A nanobody against a bacterial DUF86 protein

The target is a bacterial DUF86 domain-containing protein, or possibly one domain of it, with this sequence: MPRNEDAIRLRHMLEAARAARGYVGSKTREDFFKDNQCRDAVVRCIEVIGEAASRLSQECQTEFPQIPWKNIISMRNRLIHAYYDINIDTVWSTVTEDLPPLITELEKIL

The site is a mostly helical surface with a short loop beside it, and it mixes nonpolar, polar and charged side chains. The starting binder is this nanobody: QVQLQESGGGLVQAGGSLRLSCAASGSSYGIYNMGWYRQAPGKQREFVAISRSDSPRLAGSVKGRFTISRDNAKNTVYLQMNSLEPEDTAVYYCNVKQWAVEYWGQGTQVTVSA

Here is the predicted structure of the unmutated complex.
């Protein structure tokens, strides 16, 4: 069971991941590419996930090595640095392919 | 850290078939964004096919001739290449994307002779 500070951060990751999935809903890839407001909301959620992950203790990250912590944090860093160069397909694939297994793993922990 | 191991390339006559494989290892977190790109001599690397958790996507130039499939238990993606043409000659690269980090295989040579 994670420490209290880490548990709070993991819960923030889970809530943001669920929110991003909810904003996408049943949209197709084409719908997502046309919906700037949804994309901005999803990007914010991914940034929240990455920030919370970056603040986790080393012990927590080591305890759950199945979660790709470095990739998650790197995604947030890229979104901050490359605000206008964001590949929309990359955001789409993160929401559709990477958030569901993250949610599954976080639910096992919490 | 994802590691990719490609196999299945070789020399084949036009009209023939090959099956490429790419096994991903180094992560027990599901890997669902796997695909294939190719690069012919003197040309840019181009998209061939991608397998995601939903419907696969293929480049228009290979639709109807190539199919992509996967074995999630083995984290392995397959590219079945049928009705091969000399213009399919290229180095084929496996690609995995996870949280915008890309991993590439070493490439496998496919040569289609007339």
């Amino acid at each position: 069971m994670p420490r209290n500070e880490d548990a709070i951060r993991l819960r923030h990751m889970l809530e943001a991941a669920r929110a991003a999935r909810g904003y996408v809903g049943s949209k197709t890839r084409e719908d997502f590419f046309k919906d700037n407001q949804c994309r901005d909301a999803v990007v914010r959620c991914i940034e929240v996930i990455g920030e919370a992950a970056s603040r986790l203790s080393q012990e927590c990250q080591t305890e759950f090595p199945q979660i790709p912590w470095k990739n998650i944090i790197s995604m947030r860093n890229r979104l901050i640095h490359a605000y206008y160069d964001i590949n929309i397909d990359t955001v789409w694939s993160t929401v559709t392919e990477d958030l569901p297994p993250l949610i599954t793993e976080l639910e096992k922990i919490l | 850290q994802v590691q990719l191991q490609e196999s299945g390339g070789g020399l084949v006559q036009a009209g023939g078939s090959l099956r490429l494989s790419c096994a991903a290892s180094g992560s027990s977190y599901g890997i669902y964004n796997m695909g294939w790109y190719r690069q012919a001599p003197g040309k840019q690397r181009e998209f061939v096919a991608i397998s995601r958790s939903d419907s696969p996507r293929l480049a228009g130039s290979v639709k109807g001739r190539f199919t992509i499939s996967r074995d999630n238990a083995k984290n392995t993606v397959y590219l079945q290449m049928n009705s091969l043409e000399p213009e399919d000659t290229a180095v084929y690269y496996c690609n995995v994307k996870q949280w915008a980090v890309e991993y590439w295989g070493q490439g496998t040579q496919v040569t289609v002779s007339a």

Residues are numbered sequentially along each chain, not by an antibody scheme. All structures are computed, and each effect reported reflects a prediction model's assessment of the interface, not a measurement. Each design makes its swaps in the parent, the best binder so far.

The first design changes aspartate 54 to asparagine in CDR2, and predicted binding is reduced. Asp54 lies near the target's Glu97, another negative charge, whereas Asn54 only grazes it. Relieving that repulsion might be expected to help, so the local contacts do not explain the result. Elsewhere, the binder's Tyr29 loses touch with target Gln66.

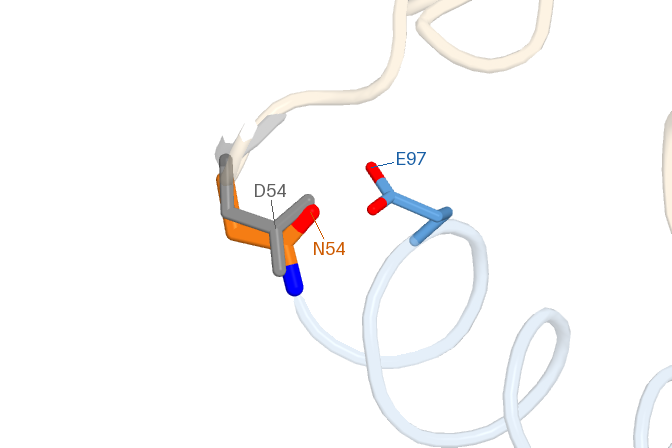
Aspartate 54 to asparagine beside target Glu97, with the old side chain gray, the new one orange and the target blue. Only one of the repeated predictions is pictured each time, with dashes for its possible hydrogen bonds; the text counts only contacts that most of the models share.

Swapping tyrosine 29 to isoleucine in CDR1 and tryptophan 99 to lysine in CDR3 greatly reduces predicted binding. In the parent, Tyr29 lies against target Gln66, Pro68, Pro101 and Leu102, while Trp99 fills a pocket lined by target residues including Ile72, Met75 and Leu102. The variant cannot be placed reliably. Burying a charge in that pocket is plausibly costly, but neither swap can be blamed alone.

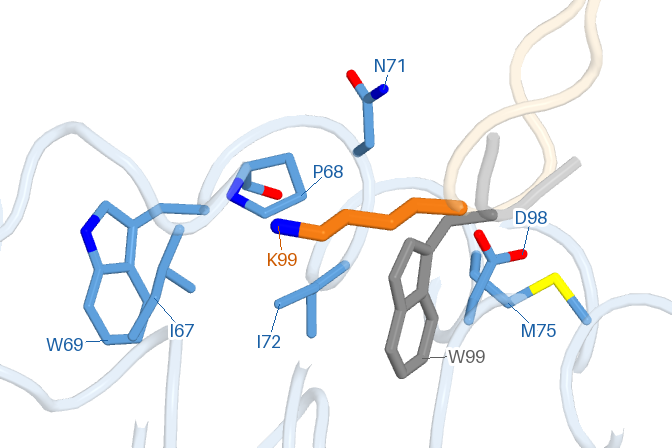
Tryptophan 99 to lysine, laid onto the parent's pose, near target Pro68, Asn71, Ile72, Met75 and Asp98.

A design with valine 101 to tyrosine and tyrosine 103 to asparagine, both in CDR3, is predicted to bind worse. Tyr101 touches the target's Asn71 as valine did, but the shorter Asn103 loses tyrosine's hydrogen bond to it. CDR1 contacts also loosen, and either swap could be responsible.

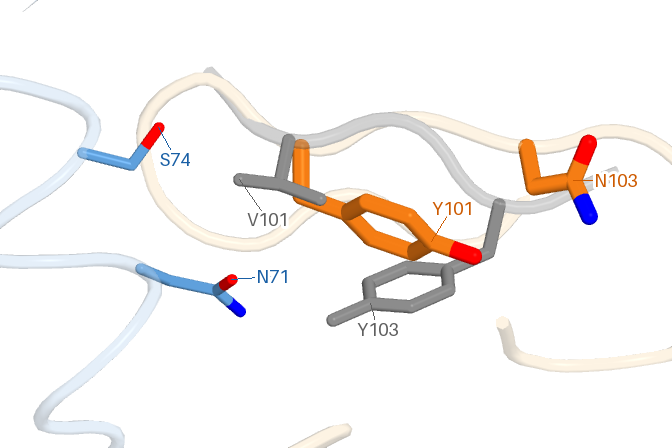
Valine 101 to tyrosine and tyrosine 103 to asparagine, with target Asn71 and Ser74.

Changing tyrosine 29 to histidine reduces predicted binding. His29 touches target Gln66 and Glu105, giving up Pro68, Pro101 and Leu102, along with tyrosine's hydrogen bonds to the target backbone at Asp98 and Leu102. The smaller, more polar ring seems a poor cover for this nonpolar patch.

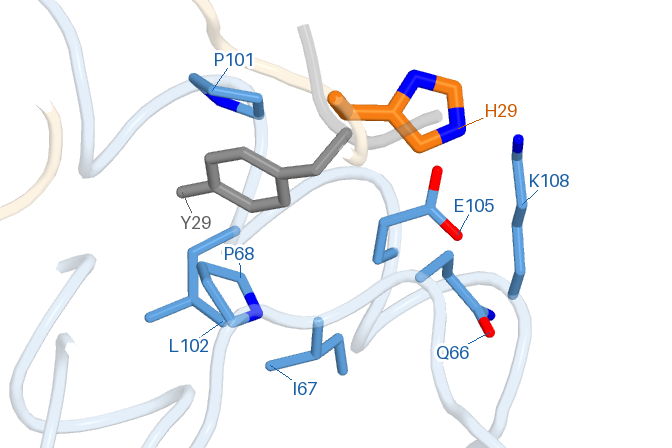
Tyrosine 29 to histidine among target Gln66, Pro68, Pro101, Leu102 and Glu105.

With tryptophan 99 to phenylalanine, predicted binding is improved, and this design becomes the parent. Phe99 keeps the contacts with target Asn71, Ile72, Met75 and Leu102, and its backbone still hydrogen bonds to Asp98. It no longer reaches the target's Ile49, Thr94 or Leu99, but it gains Pro68. The smaller ring may sit more comfortably while still filling the pocket.

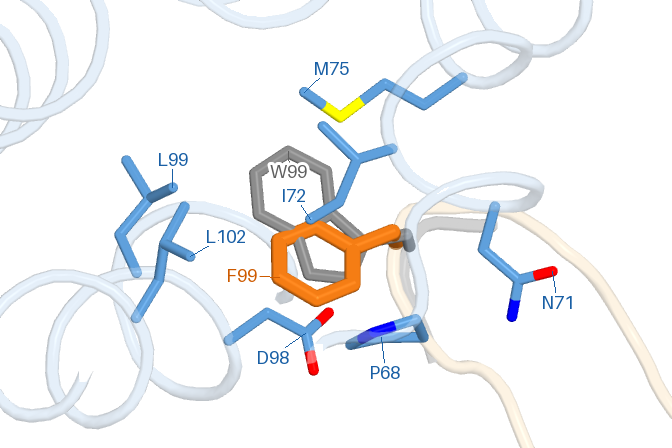
Tryptophan 99 to phenylalanine among target Pro68, Asn71, Ile72, Met75, Asp98 and Leu102.

Arginine 57 to lysine, in CDR2, gives a design predicted to bind far worse. Arg57 rests against the target's Arg29 despite their like charges, as flat guanidinium groups can. Lys57 finds no steady partner, and the binder's Arg52 loses its salt bridge to target Asp89 and its contact with Ser93. Arginine's shape appears to supply something that charge alone does not.

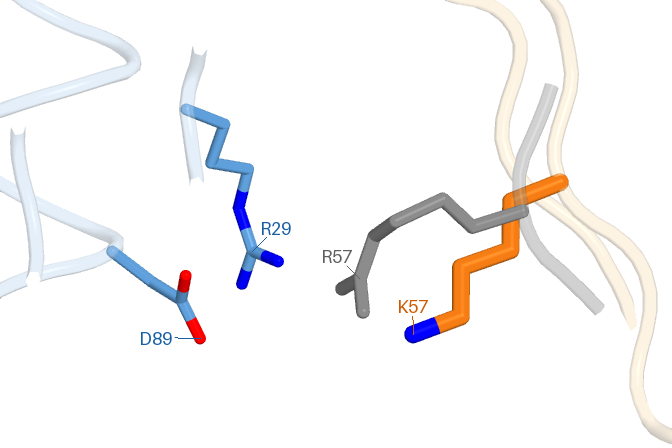
Arginine 57 to lysine, with target Arg29 and Asp89.

The swap of valine 101 to aspartate reduces predicted binding. Where valine simply touched target Asn71, Asp101 hydrogen bonds to it and forms a salt bridge with target Arg78. However, the pose shifts, and the binder's Tyr29 loses its hydrogen bonds to the target backbone and its contact with target Pro101. The local gain probably costs too much elsewhere.

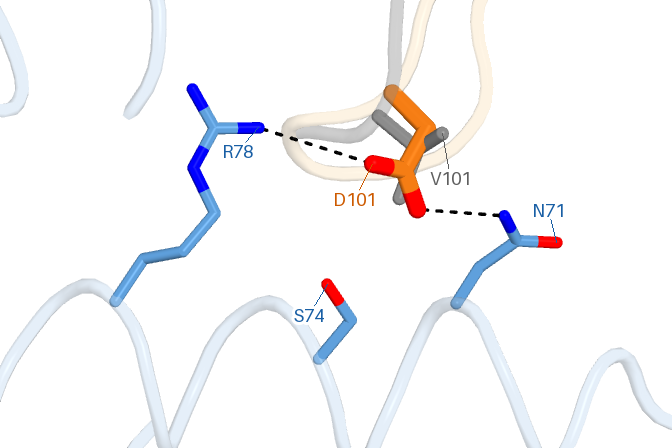
Valine 101 to aspartate, with target Asn71, Ser74 and Arg78.

Changing asparagine 33 to threonine in CDR1 improves predicted binding, and the swap is carried forward with Phe99. Asn33 hydrogen bonded to the target's Ser93, whereas Thr33 rests against it. The binder's Arg52 now hydrogen bonds to that serine and also reaches target Trp92. The compact threonine may help by letting the arginine settle.

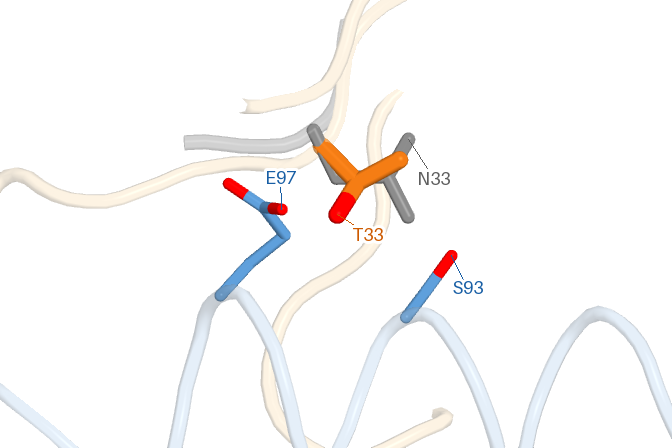
Asparagine 33 to threonine, with target Ser93 and Glu97.

A design combining tyrosine 29 to asparagine with tyrosine 103 to aspartate is predicted to bind much worse. Asn29 hydrogen bonds to the backbone of target Gln66 but leaves the nonpolar patch, and Asp103 loses the bond to target Asn71. The binder's Arg52 and Arg57 shed contacts too. Small polar groups apparently cannot replace both rings, although their separate costs are unknown.

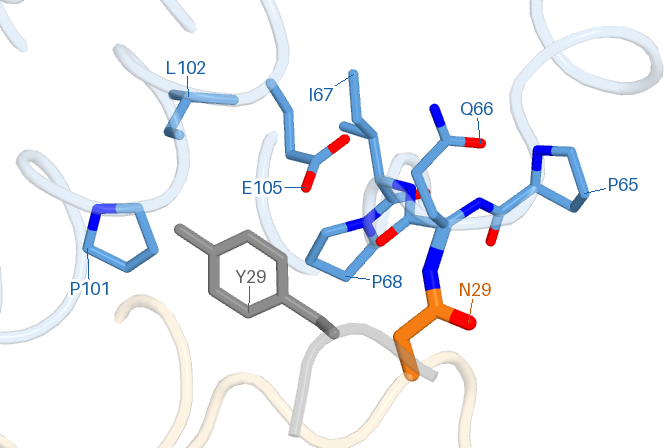
Tyrosine 29 to asparagine near target Gln66, Pro68, Pro101 and Leu102.

Tyrosine 29 to phenylalanine leaves predicted binding essentially unchanged, and the parent stays. Phe29 still covers target Pro68, Pro101 and Leu102 and adds Glu105, but it makes none of tyrosine's hydrogen bonds. This suggests that the ring matters more than the hydroxyl.

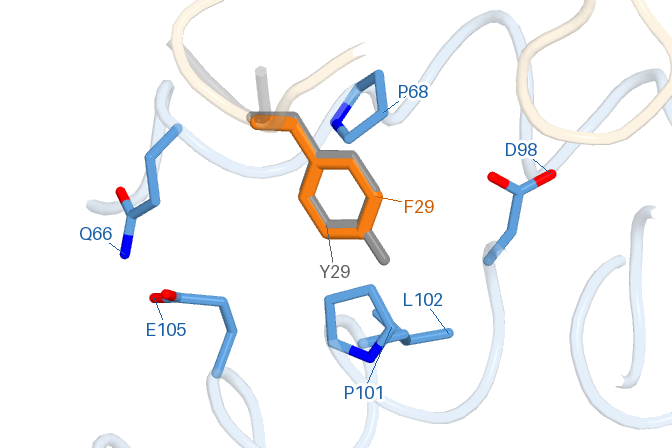
Tyrosine 29 to phenylalanine, with target Pro68, Asp98, Pro101, Leu102 and Glu105.

With arginine 57 to glutamate, predicted binding is reduced. In this parent, Arg57 both touches target Arg29 and forms a salt bridge with target Asp89. Glu57 pairs with Arg29 but gives up Asp89. The new charge pair seems worth less than arginine's combined contacts.

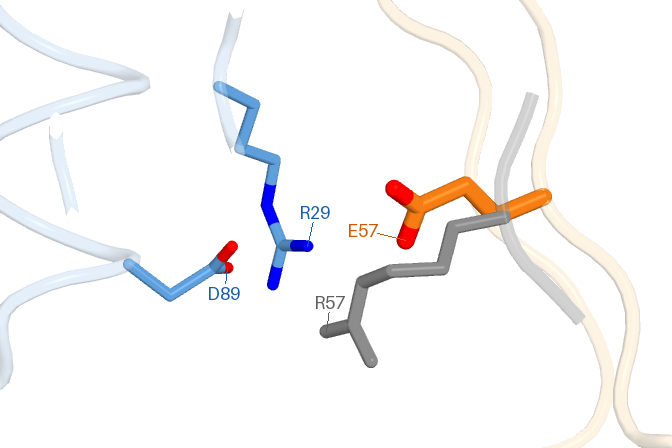
Arginine 57 to glutamate, with target Arg29 and Asp89.

Swapping serine 53 to arginine in CDR2 reduces predicted binding. Ser53 hydrogen bonds to the target's Glu97 through both backbone and side chain. Arg53 keeps the backbone bond and adds a salt bridge and further contact with Glu97, so the contacts do not explain the decline. Ordering a long, flexible side chain may be part of the cost.

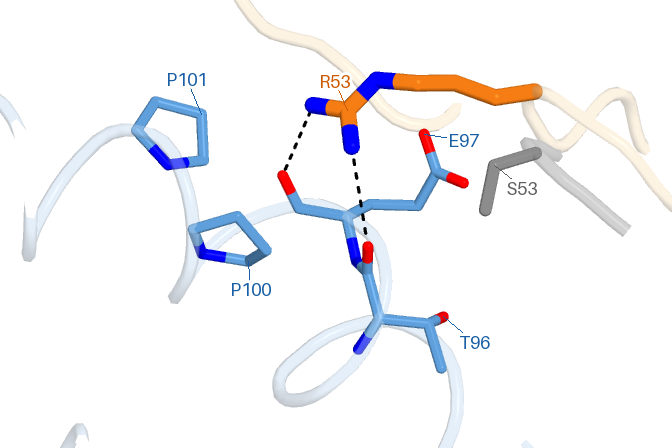
Serine 53 to arginine near target Thr96, Glu97, Pro100 and Pro101.

Tyrosine 29 to isoleucine, now on its own, gives a design predicted to bind worse. Ile29 touches target Pro68, Pro101 and Glu105 but loses Leu102 and the hydrogen bonds. Since phenylalanine does without those bonds, the likelier problem is that a short, branched side chain cannot span the patch.

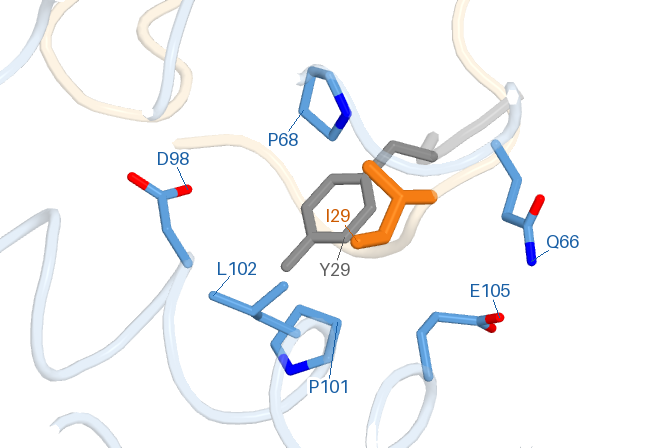
Tyrosine 29 to isoleucine, with target Pro68, Pro101, Leu102 and Glu105.

After the swap of serine 53 to tyrosine, predicted binding is sharply reduced. Only the backbone bond to target Glu97 survives, and the binder's Lys97 loses its hydrogen bond to target Thr90. Taken with the arginine result, this suggests that the position suits a small hydrogen bond donor.

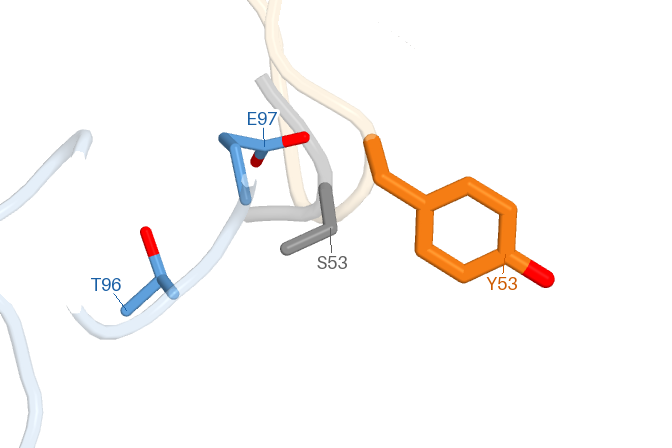
Serine 53 to tyrosine beside target Thr96 and Glu97.

A design pairing tyrosine 29 to phenylalanine with alanine 100 to methionine is predicted to bind better and becomes the parent. Phe29 keeps the nonpolar patch covered. In CDR3, Ala100 touched target Met75 and Leu79, and the longer Met100 extends that contact to Thr90 and Thr94. Because Phe29 alone made little difference in the same parent, the gain probably comes from methionine filling more of this surface.

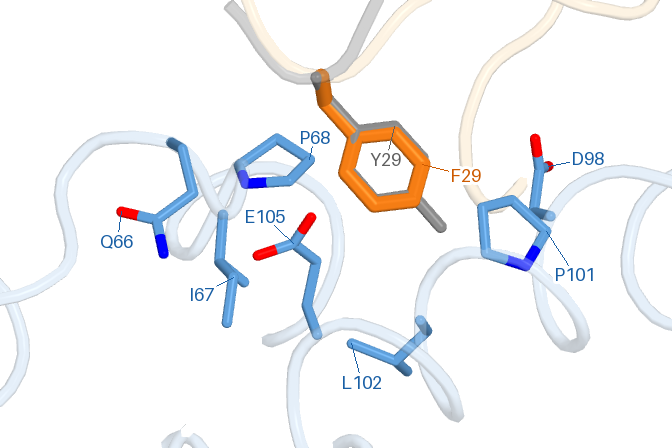
Tyrosine 29 to phenylalanine in the paired design, near target Pro68, Pro101 and Leu102.

Changing serine 28 to histidine together with tyrosine 103 to phenylalanine reduces predicted binding. Ser28, in CDR1, only brushes target Pro65 and Gln66, and His28 makes no lasting contact. Lacking a hydroxyl, Phe103 loses the hydrogen bond to target Asn71, and the bond from binder Lys97 to target Thr90 also goes. These losses may matter, but the effects of the swaps cannot be separated.

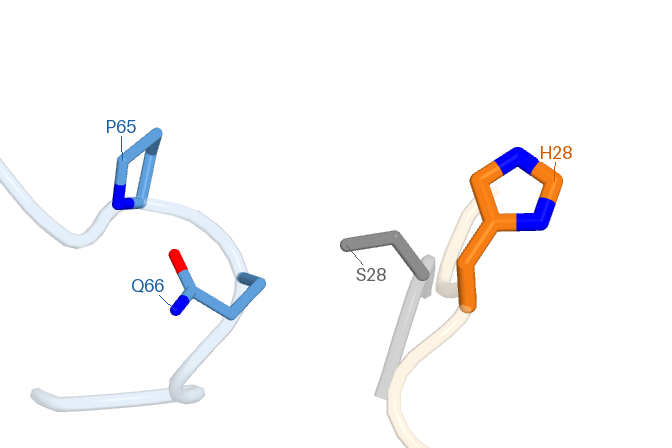
Serine 28 to histidine beside target Pro65 and Gln66.

Phenylalanine 99 to valine yields a design predicted to bind far worse. Val99 retains target Asn71, Ile72, Met75 and Asp98 but falls short of Pro68 and Leu102, and the binder's Arg52 and Lys97 lose contacts as well. Nonpolar character is apparently not enough without the bulk to fill the pocket.

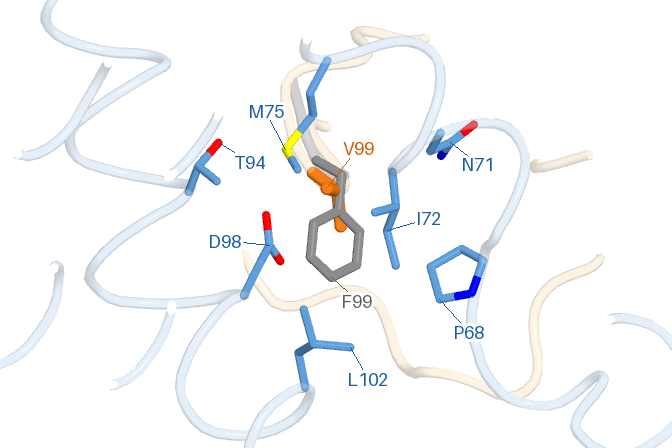
Phenylalanine 99 to valine among target Pro68, Asn71, Ile72, Met75, Asp98 and Leu102.

With serine 28 to isoleucine, predicted binding is reduced. Ile28 loses serine's light touch on the target loop. The binder's Phe29 gains target Gln66 and Glu105, but its Tyr32 leaves target Pro101 and its Lys97 no longer bonds to target Thr90. The larger side chain may act indirectly, by unsettling the binder's loops.

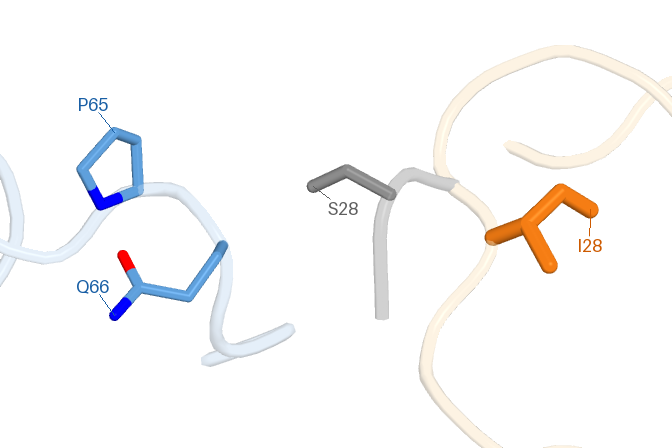
Serine 28 to isoleucine beside target Pro65 and Gln66.

The best design overall carries tyrosine 29 to phenylalanine, asparagine 33 to threonine, tryptophan 99 to phenylalanine and alanine 100 to methionine. Its interface is modelled with confidence, and it is predicted to bind far better than the starting nanobody. Its sequence is: QVQLQESGGGLVQAGGSLRLSCAASGSSFGIYTMGWYRQAPGKQREFVAISRSDSPRLAGSVKGRFTISRDNAKNTVYLQMNSLEPEDTAVYYCNVKQFMVEYWGQGTQVTVSA

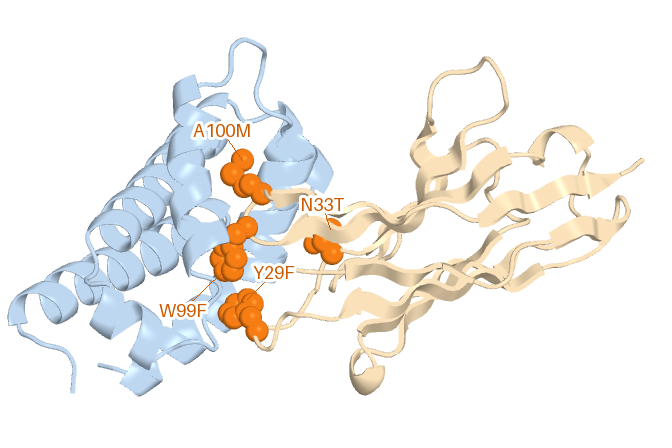
The final complex, with the target pale blue, the binder pale orange and the side chains that differ from the start as orange spheres.

Against this target, the predictions favor a nonpolar core built on aromatic rings. Binder position 99 does best with phenylalanine in the pocket around target Ile72, Met75 and Leu102. Position 29 takes phenylalanine or tyrosine across target Pro68, Pro101 and Leu102, and methionine at position 100 appears to extend the core toward target Thr90 and Thr94.

Around that core, the predictions favor threonine at binder position 33 beside target Ser93, serine at 53 against target Glu97, and arginines at 52 and 57 reaching target Asp89. The best design also retains the hydrogen bonds from binder Lys97 to target Thr90 and from binder Tyr103 to target Asn71. The predictions disfavor small or strongly polar side chains at binder positions 29 and 99, added bulk at 28 and 53, and new salt bridges that come at the expense of existing contacts.